Side-chain chemistry of a minibinder against auxilin

How can a small helical protein cover a patch of nonpolar side chains while still satisfying the polar and charged groups around it? That is the problem posed by this site on the phosphatase tensin-type domain of bovine auxilin, where aromatic and aliphatic residues lie beside loops carrying serine, asparagine and basic side chains.

Target sequence: SVTSYTKGDLDFTYVTSRIIVMSFPLDSVDIGFRNQVDDIRSFLDSRHLDHYTVYNLSPKSYRTAKFHSRVSECSWPIRQAPSLHNLFAVCRNMYNWLLQNPKNVCVVHCLDGRAASSILVGAMFIFCNLYSTPGPAVRLLYAKRPGIGLSPSHRRYLGYMCDLLADK

Starting binder, 72 residues: MSEKEKKEVVDRLKKRLALMGGEREDLSEEENEEKIKKLRDVLKKMQAYKNGESNAASFEELKKQYNAIMSM

Backbone model:
Amino acid sequence: SVTSYTKGDLDFTYVTSRIIVMSFPLDSVDIGFRNQVDDIRSFLDSRHLDHYTVYNLSPKSYRTAKFHSRVSECSWPIRQAPSLHNLFAVCRNMYNWLLQNPKNVCVVHCLDGRAASSILVGAMFIFCNLYSTPGPAVRLLYAKRPGIGLSPSHRRYLGYMCDLLADK
Amino acid sequence: MSEKEKKEVVDRLKKRLALMGGEREDLSEEENEEKIKKLRDVLKKMQAYKNGESNAASFEELKKQYNAIMSM
Repeated sequence: SVTSYTKGDLDFTYVTSRIIVMSFPLDSVDIGFRNQVDDIRSFLDSRHLDHYTVYNLSPKSYRTAKFHSRVSECSWPIRQAPSLHNLFAVCRNMYNWLLQNPKNVCVVHCLDGRAASSILVGAMFIFCNLYSTPGPAVRLLYAKRPGIGLSPSHRRYLGYMCDLLADK
Repeated sequence: MSEKEKKEVVDRLKKRLALMGGEREDLSEEENEEKIKKLRDVLKKMQAYKNGESNAASFEELKKQYNAIMSM
């Protein structure tokens, strides 16, 4: 089933009930039009007050006080896969957050809303043993967010993570 | 089943619950909270299980209970 939400110009997708992927939260004060950050905060507060952490995968920052300073600045390189170490570390951080309270959700965004977020969520599917190979993980992601741009190298990278976890 | 294998099953189920949640759309918030509490309780029992313990439920029976609650 599809769990995508659009509220004004906002693009939210619940990939699971516990993981949200969204577009980069534009701060319209910087642009002079709409303050998307405030609209995003209002939505998240209405649904998940005190129970969300935002994972900013981009190298670009914004005023994190608007999300109650619950923003993890991951600062992944643009158009590059993170190191396996960094990918695993973020997955562990997200898992620990989800364990702290069954109401907790992870909100993930990158700069363009496509490759980096998809790599992380696919890695989460693998890290949490929903899938043991990249194929099904990528297919679920594609069903939830059509237009993801995972390259063959990104799929191979998720495969390396699968191999690492299988050896453990 | 070895102790290592049981730990791996419990770890797998805990991670999957964390990732996917256990909520159903047709249940109230309170009913979903109770369902998730029951799931976590069964996981605790599975985690504490020792081979040959005199409890009425075996590890396999606890695993069946978990799956039954998840499907409700």

All structures and binding outcomes here are computed from a model's assessment of the interface, not measured. Each candidate is built on and compared with the reference, meaning the best design so far, which at first is the starting binder.

1. Lys14→Met + Glu23→Lys. Lys14, in the binder's first helix, only grazes target Tyr95, while Glu23, in the following loop, hydrogen-bonds to target Ser17. The pair is predicted to be slightly advantageous, and both substitutions enter the reference. Met14 lightly touches target Tyr95 and Leu99, Lys23 has no lasting partner, and a salt bridge from binder Glu33 to target Lys103 disappears. Methionine may suit its nonpolar neighbors better, but the effects of the two substitutions cannot be separated.

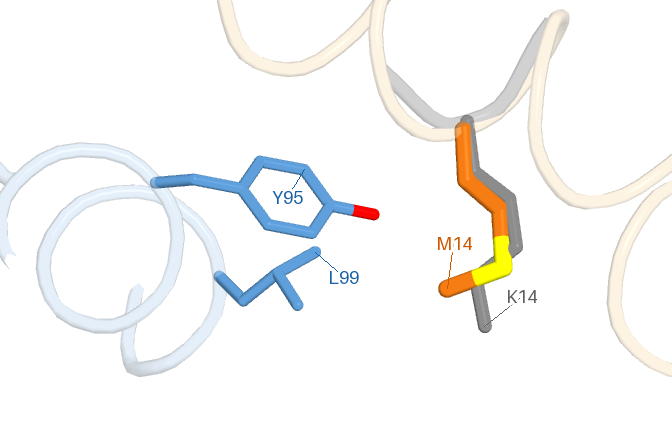
Lys14→Met beside target Tyr95 and Leu99, with the old side chain in gray, the new one in orange and target residues in blue. Here and below, any dashes link polar atoms that lie close in one sampled model; the text follows the consensus of the predictions, so the two can differ.

2. Met14→Lys + Met20→Phe. Met14 brushes target Tyr95 and Leu99. Met20, at the end of the first helix, rests against target Thr16 and Leu130 and makes a backbone hydrogen bond to Ser17. This candidate is predicted to be severely damaging and is set aside. The binder can no longer be placed reliably on the target. Since the starting design accommodates Lys14, the rigid phenyl ring is the likelier cause, although it is not tested alone.

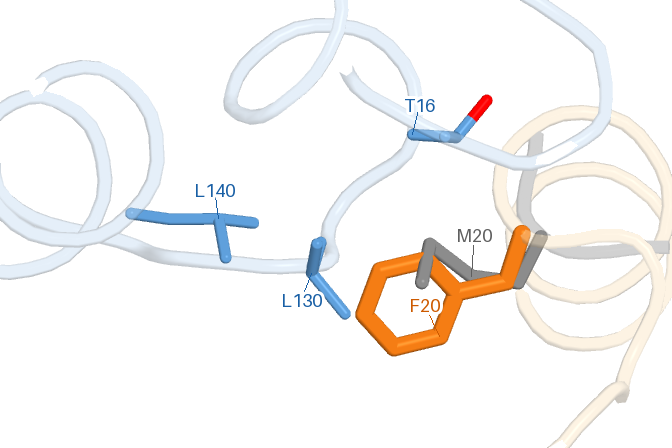
Met20→Phe with target Thr16, Leu130 and Leu140.

3. Lys15→Val. In the first helix, Lys15 lies against target Tyr95, Phe127 and Cys128. Valine is predicted to be highly damaging, so the reference keeps lysine. No dependable binding geometry emerges. Lysine offers a long hydrocarbon stem as well as a charge, and a short, branched residue probably cannot reach the same surface. Valine is also a poorer helix former.

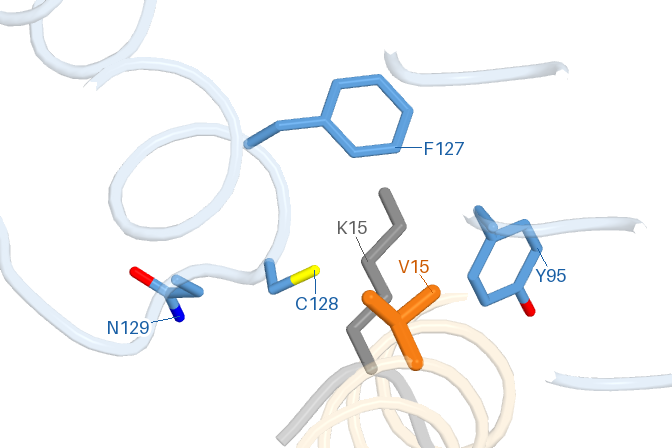
Lys15→Val with target Tyr95, Phe127, Cys128 and Asn129.

4. Gly21→Trp. Gly21 sits in the binder's loop, in marginal contact with target Ser17 and Arg18. The prediction is strongly damaging, and glycine stays. The binder's position becomes too uncertain for new contacts to be assigned. The indole ring may find no room, or the turn out of the helix may need backbone angles that glycine adopts most easily.

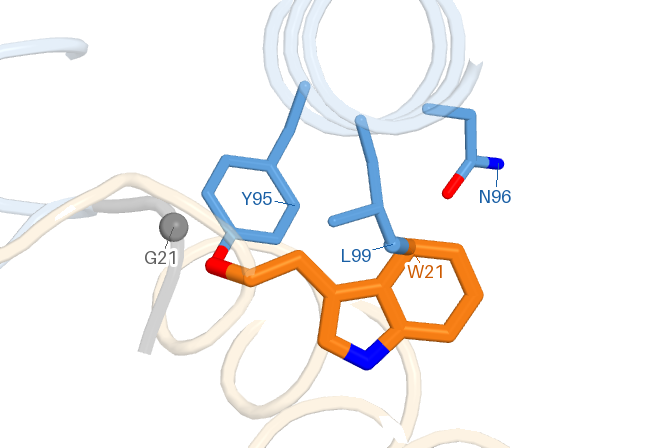
Gly21→Trp, with the old binder overlaid on the new pose and target Tyr95, Asn96 and Leu99 drawn.

5. Met14→Glu + Leu17→Gln. Both first-helix residues lie at the fringe of the interface, Met14 near target Tyr95 and Leu99 and Leu17 near target Arg18. Together the substitutions are predicted to be very damaging, and neither is kept. The model finds no trustworthy arrangement of the complex. A carboxylate beside nonpolar groups could be costly, as could the loss of a leucine that may support the helix, but neither can be blamed individually.

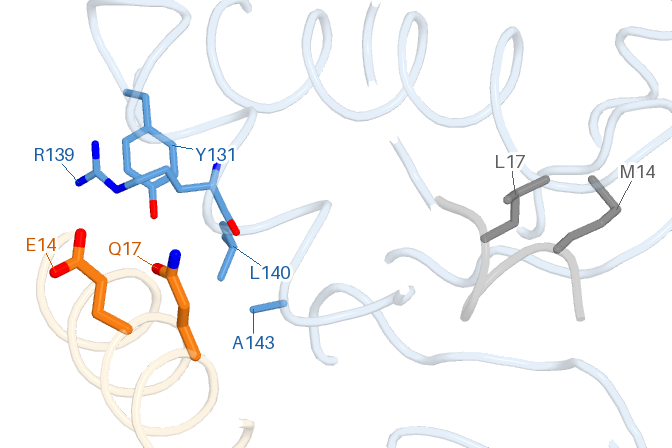
Met14→Glu + Leu17→Gln, with the old binder overlaid on the new pose and target Tyr131, Arg139, Leu140 and Ala143 drawn.

6. Arg12→His. Arg12, in the first helix, leans on target Asn129. Histidine is predicted to be slightly advantageous and joins the reference. It preserves that contact and adds a hydrogen bond to the same asparagine. The compact imidazole ring can donate or accept such a bond, which plausibly accounts for the small gain.

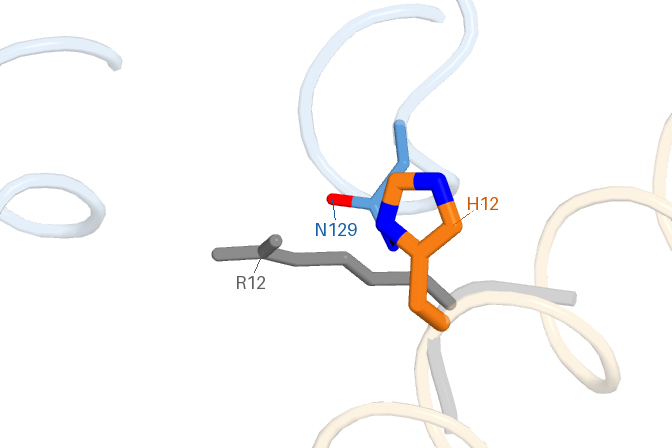
Arg12→His beside target Asn129.

7. His12→Lys. His12 both touches and hydrogen-bonds to target Asn129. The exchange is predicted to be tolerated, with essentially no change, and the reference retains histidine. Lys12 stays against Asn129 without the hydrogen bond, and binder Arg40 comes close to the like-charged target Arg18. In this background, the bond appears to be worth little.

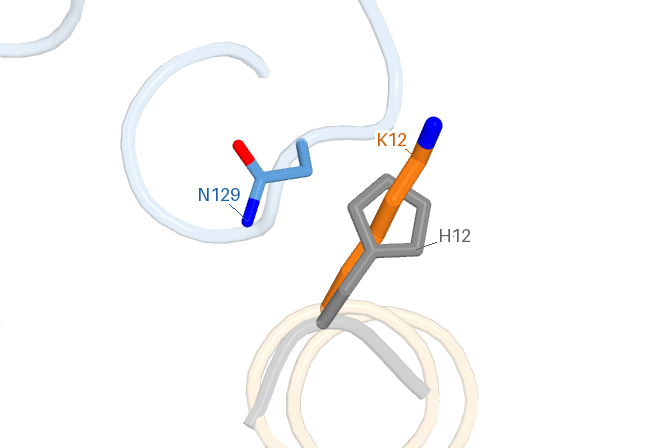
His12→Lys beside target Asn129.

8. Lys15→Tyr. The binder's lysine spans target Tyr95, Phe127 and Cys128. Tyrosine is predicted to be severely damaging and is not carried forward. It keeps those neighbors and hydrogen-bonds to target Arg92, but the binder shifts. New contacts appear, including a salt bridge from binder Glu25 to target Arg47, while binder Arg16 loses its packing against target Asn129 and binder Met20 its backbone bond to target Ser17. The ring probably displaces the helix, a reminder that added contacts need not mean a better fit.

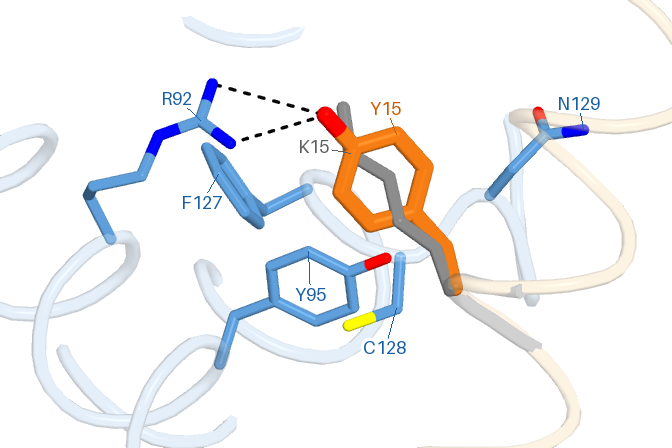
Lys15→Tyr with target Arg92, Tyr95, Phe127, Cys128 and Asn129.

9. Met20→Gln. Met20 contacts target Thr16 and Leu130, with a backbone hydrogen bond to Ser17. Glutamine is predicted to be advantageous, and this candidate becomes the reference. Gln20 keeps only Leu130, and binder Leu19 loses its backbone bond to target Thr16. In return, binder His12 gains a backbone hydrogen bond to target Asn129, and binder Ile36 and Leu39 meet target Lys103 and Pro102, respectively. A flexible polar residue may suit this edge of the site and let the helices settle more favorably.

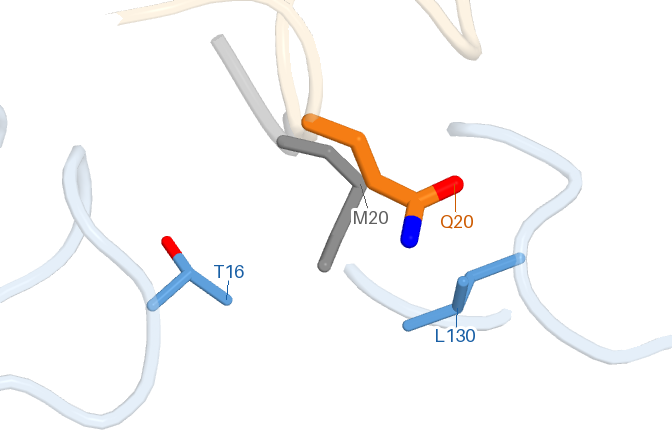
Met20→Gln with target Thr16 and Leu130.

10. His12→Lys, now in the presence of Gln20. Here His12 holds target Asn129 through packing and through side-chain and backbone hydrogen bonds. The substitution is predicted to be strongly damaging, so histidine remains. Lys12 keeps only the packing. Binder Lys15 loses target Phe127, and binder Arg16 loses its backbone bond to target Cys128, although bonds to target Thr16 and Ser17 return. Comparison with candidate 7 suggests that this particular reference depends more on histidine to seat its helix.

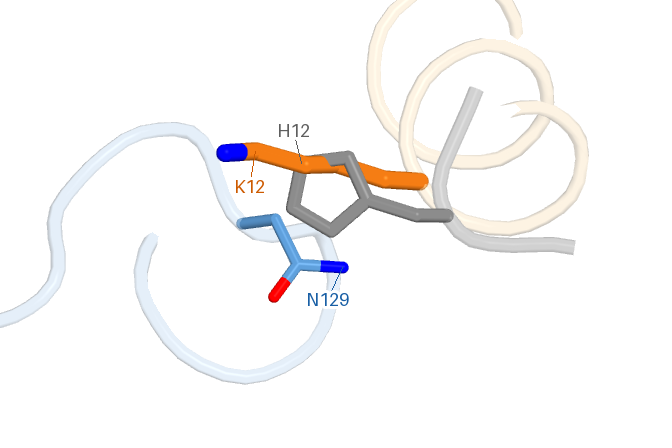
His12→Lys with target Asn129.

11. Arg40→Gly. Arg40, in the binder's second helix, rests on target Pro102. Removing the side chain is predicted to be advantageous, and Gly40 passes into the reference. Glycine scarcely reaches Pro102, and binder Ile36 loses contact with target Lys103, so the contacts do not explain the gain. One possibility is relief of repulsion near target Arg18 and Lys103, consistent with the close approach of the arginines in candidate 7.

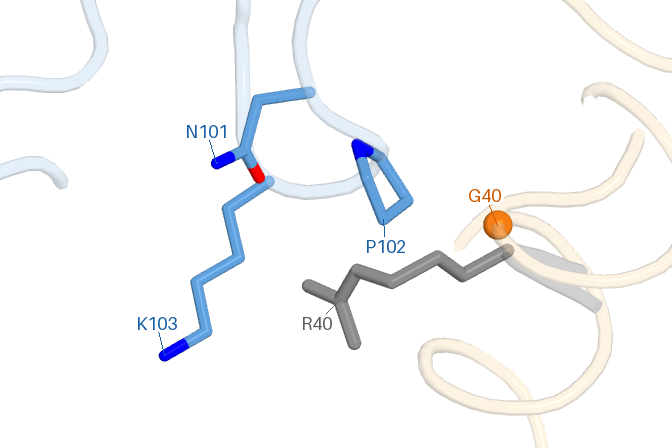
Arg40→Gly with target Asn101, Pro102 and Lys103.

12. His12→Glu. His12 still packs against target Asn129 and bonds to it through side chain and backbone. A highly damaging effect is predicted, and the reference stands. Glu12 retains only the backbone bond. Binder Arg16 loses its bond to target Cys128 and its packing against Asn129, while the binder's loop gains bonds to target Ser17 and Pro102. The carboxylate seems a poor replacement for the ring, loosening the first helix in a way the new bonds do not offset.

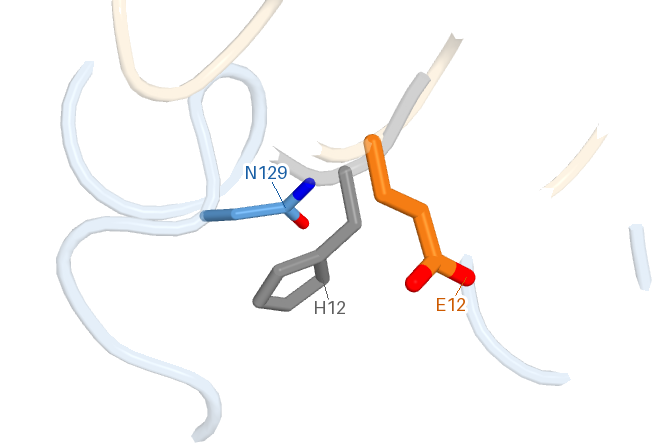
His12→Glu beside target Asn129.

13. His12→Lys + Met14→Leu. His12 engages target Asn129, and Met14 by now sits against target Leu99. The combination is predicted to be tolerated, about level with the reference, which stays unchanged. Lys12 touches Asn129 without hydrogen bonds, Leu14 keeps Leu99, and binder Leu43 moves from target Leu99 to Pro102. Either Leu14 or the inherited Gly40 might soften the penalty seen in candidate 10, but no variant distinguishes them.

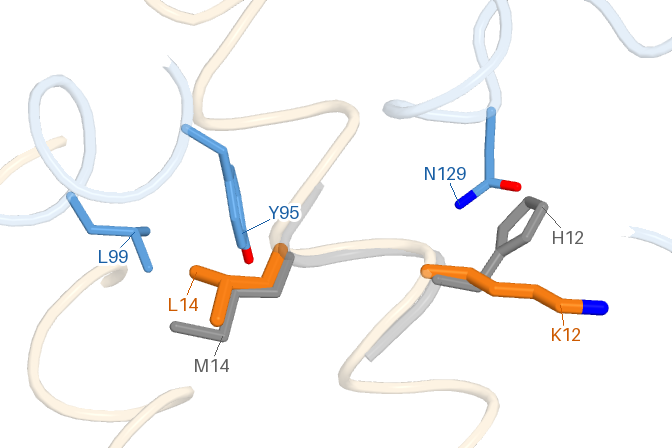
His12→Lys + Met14→Leu with target Tyr95, Leu99 and Asn129.

14. Lys23→Asn. From the binder's loop, Lys23 makes only glancing contact with target Ser17. Asparagine is predicted to be damaging and is not adopted. Its own contact is equally faint, but binder Leu19 loses target Thr16 and binder Gln20 loses target Leu130, as new backbone bonds form to target Ser17 and Arg18. The effect is probably indirect, with a rearranged loop disturbing packing at the end of the helix.

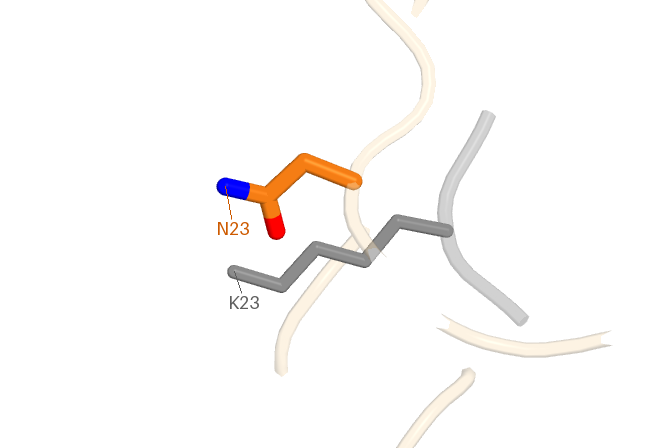
Lys23→Asn, with no target residue close enough to be drawn.

The best design is candidate 11, which carries Arg12→His + Lys14→Met + Met20→Gln + Glu23→Lys + Arg40→Gly. Its predicted binding is far better than that of the starting design, and its interface is modelled with confidence.

Its sequence: MSEKEKKEVVDHLMKRLALQGGKREDLSEEENEEKIKKLGDVLKKMQAYKNGESNAASFEELKKQYNAIMSM

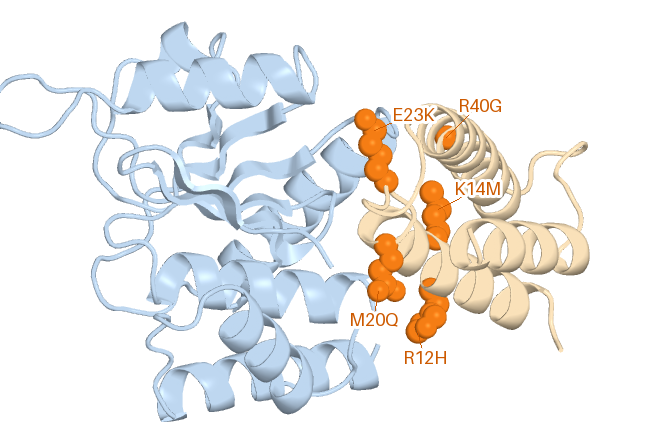
The whole final complex, with the target in pale blue, the binder in pale orange and side chains that differ from the start as orange spheres.

The predictions favor an interface carried by the binder's first helix. Leu19 fills the largely nonpolar patch of target Thr16, Ile19, Phe125, Cys128 and Leu130. Binder Ala18 meets target Tyr95 and Arg18, and binder Arg16 bonds to the backbone of target Cys128 and Asn129. These binder residues are never varied, so their importance is inferred from contacts alone. Position 15 favors the long, flexible lysine against target Tyr95, Phe127 and Cys128. Position 12 does most consistently well with histidine bonded to target Asn129, whereas lysine there depends on the background.

Around this core, the predictions favor glutamine at binder position 20, glycine at 21 and lysine at 23, with a nonpolar residue at 14 apparently suiting target Leu99. The second helix lays Ile36, Leu39 and Leu43 over target Pro102 and Leu99, and fares better with glycine than arginine at 40. The predictions disfavor valine or tyrosine at 15, glutamate at 12, tryptophan at 21 and asparagine at 23. Phenylalanine at 20, glutamate at 14 and glutamine at 17 are also suspect, although each is tested only as part of a pair.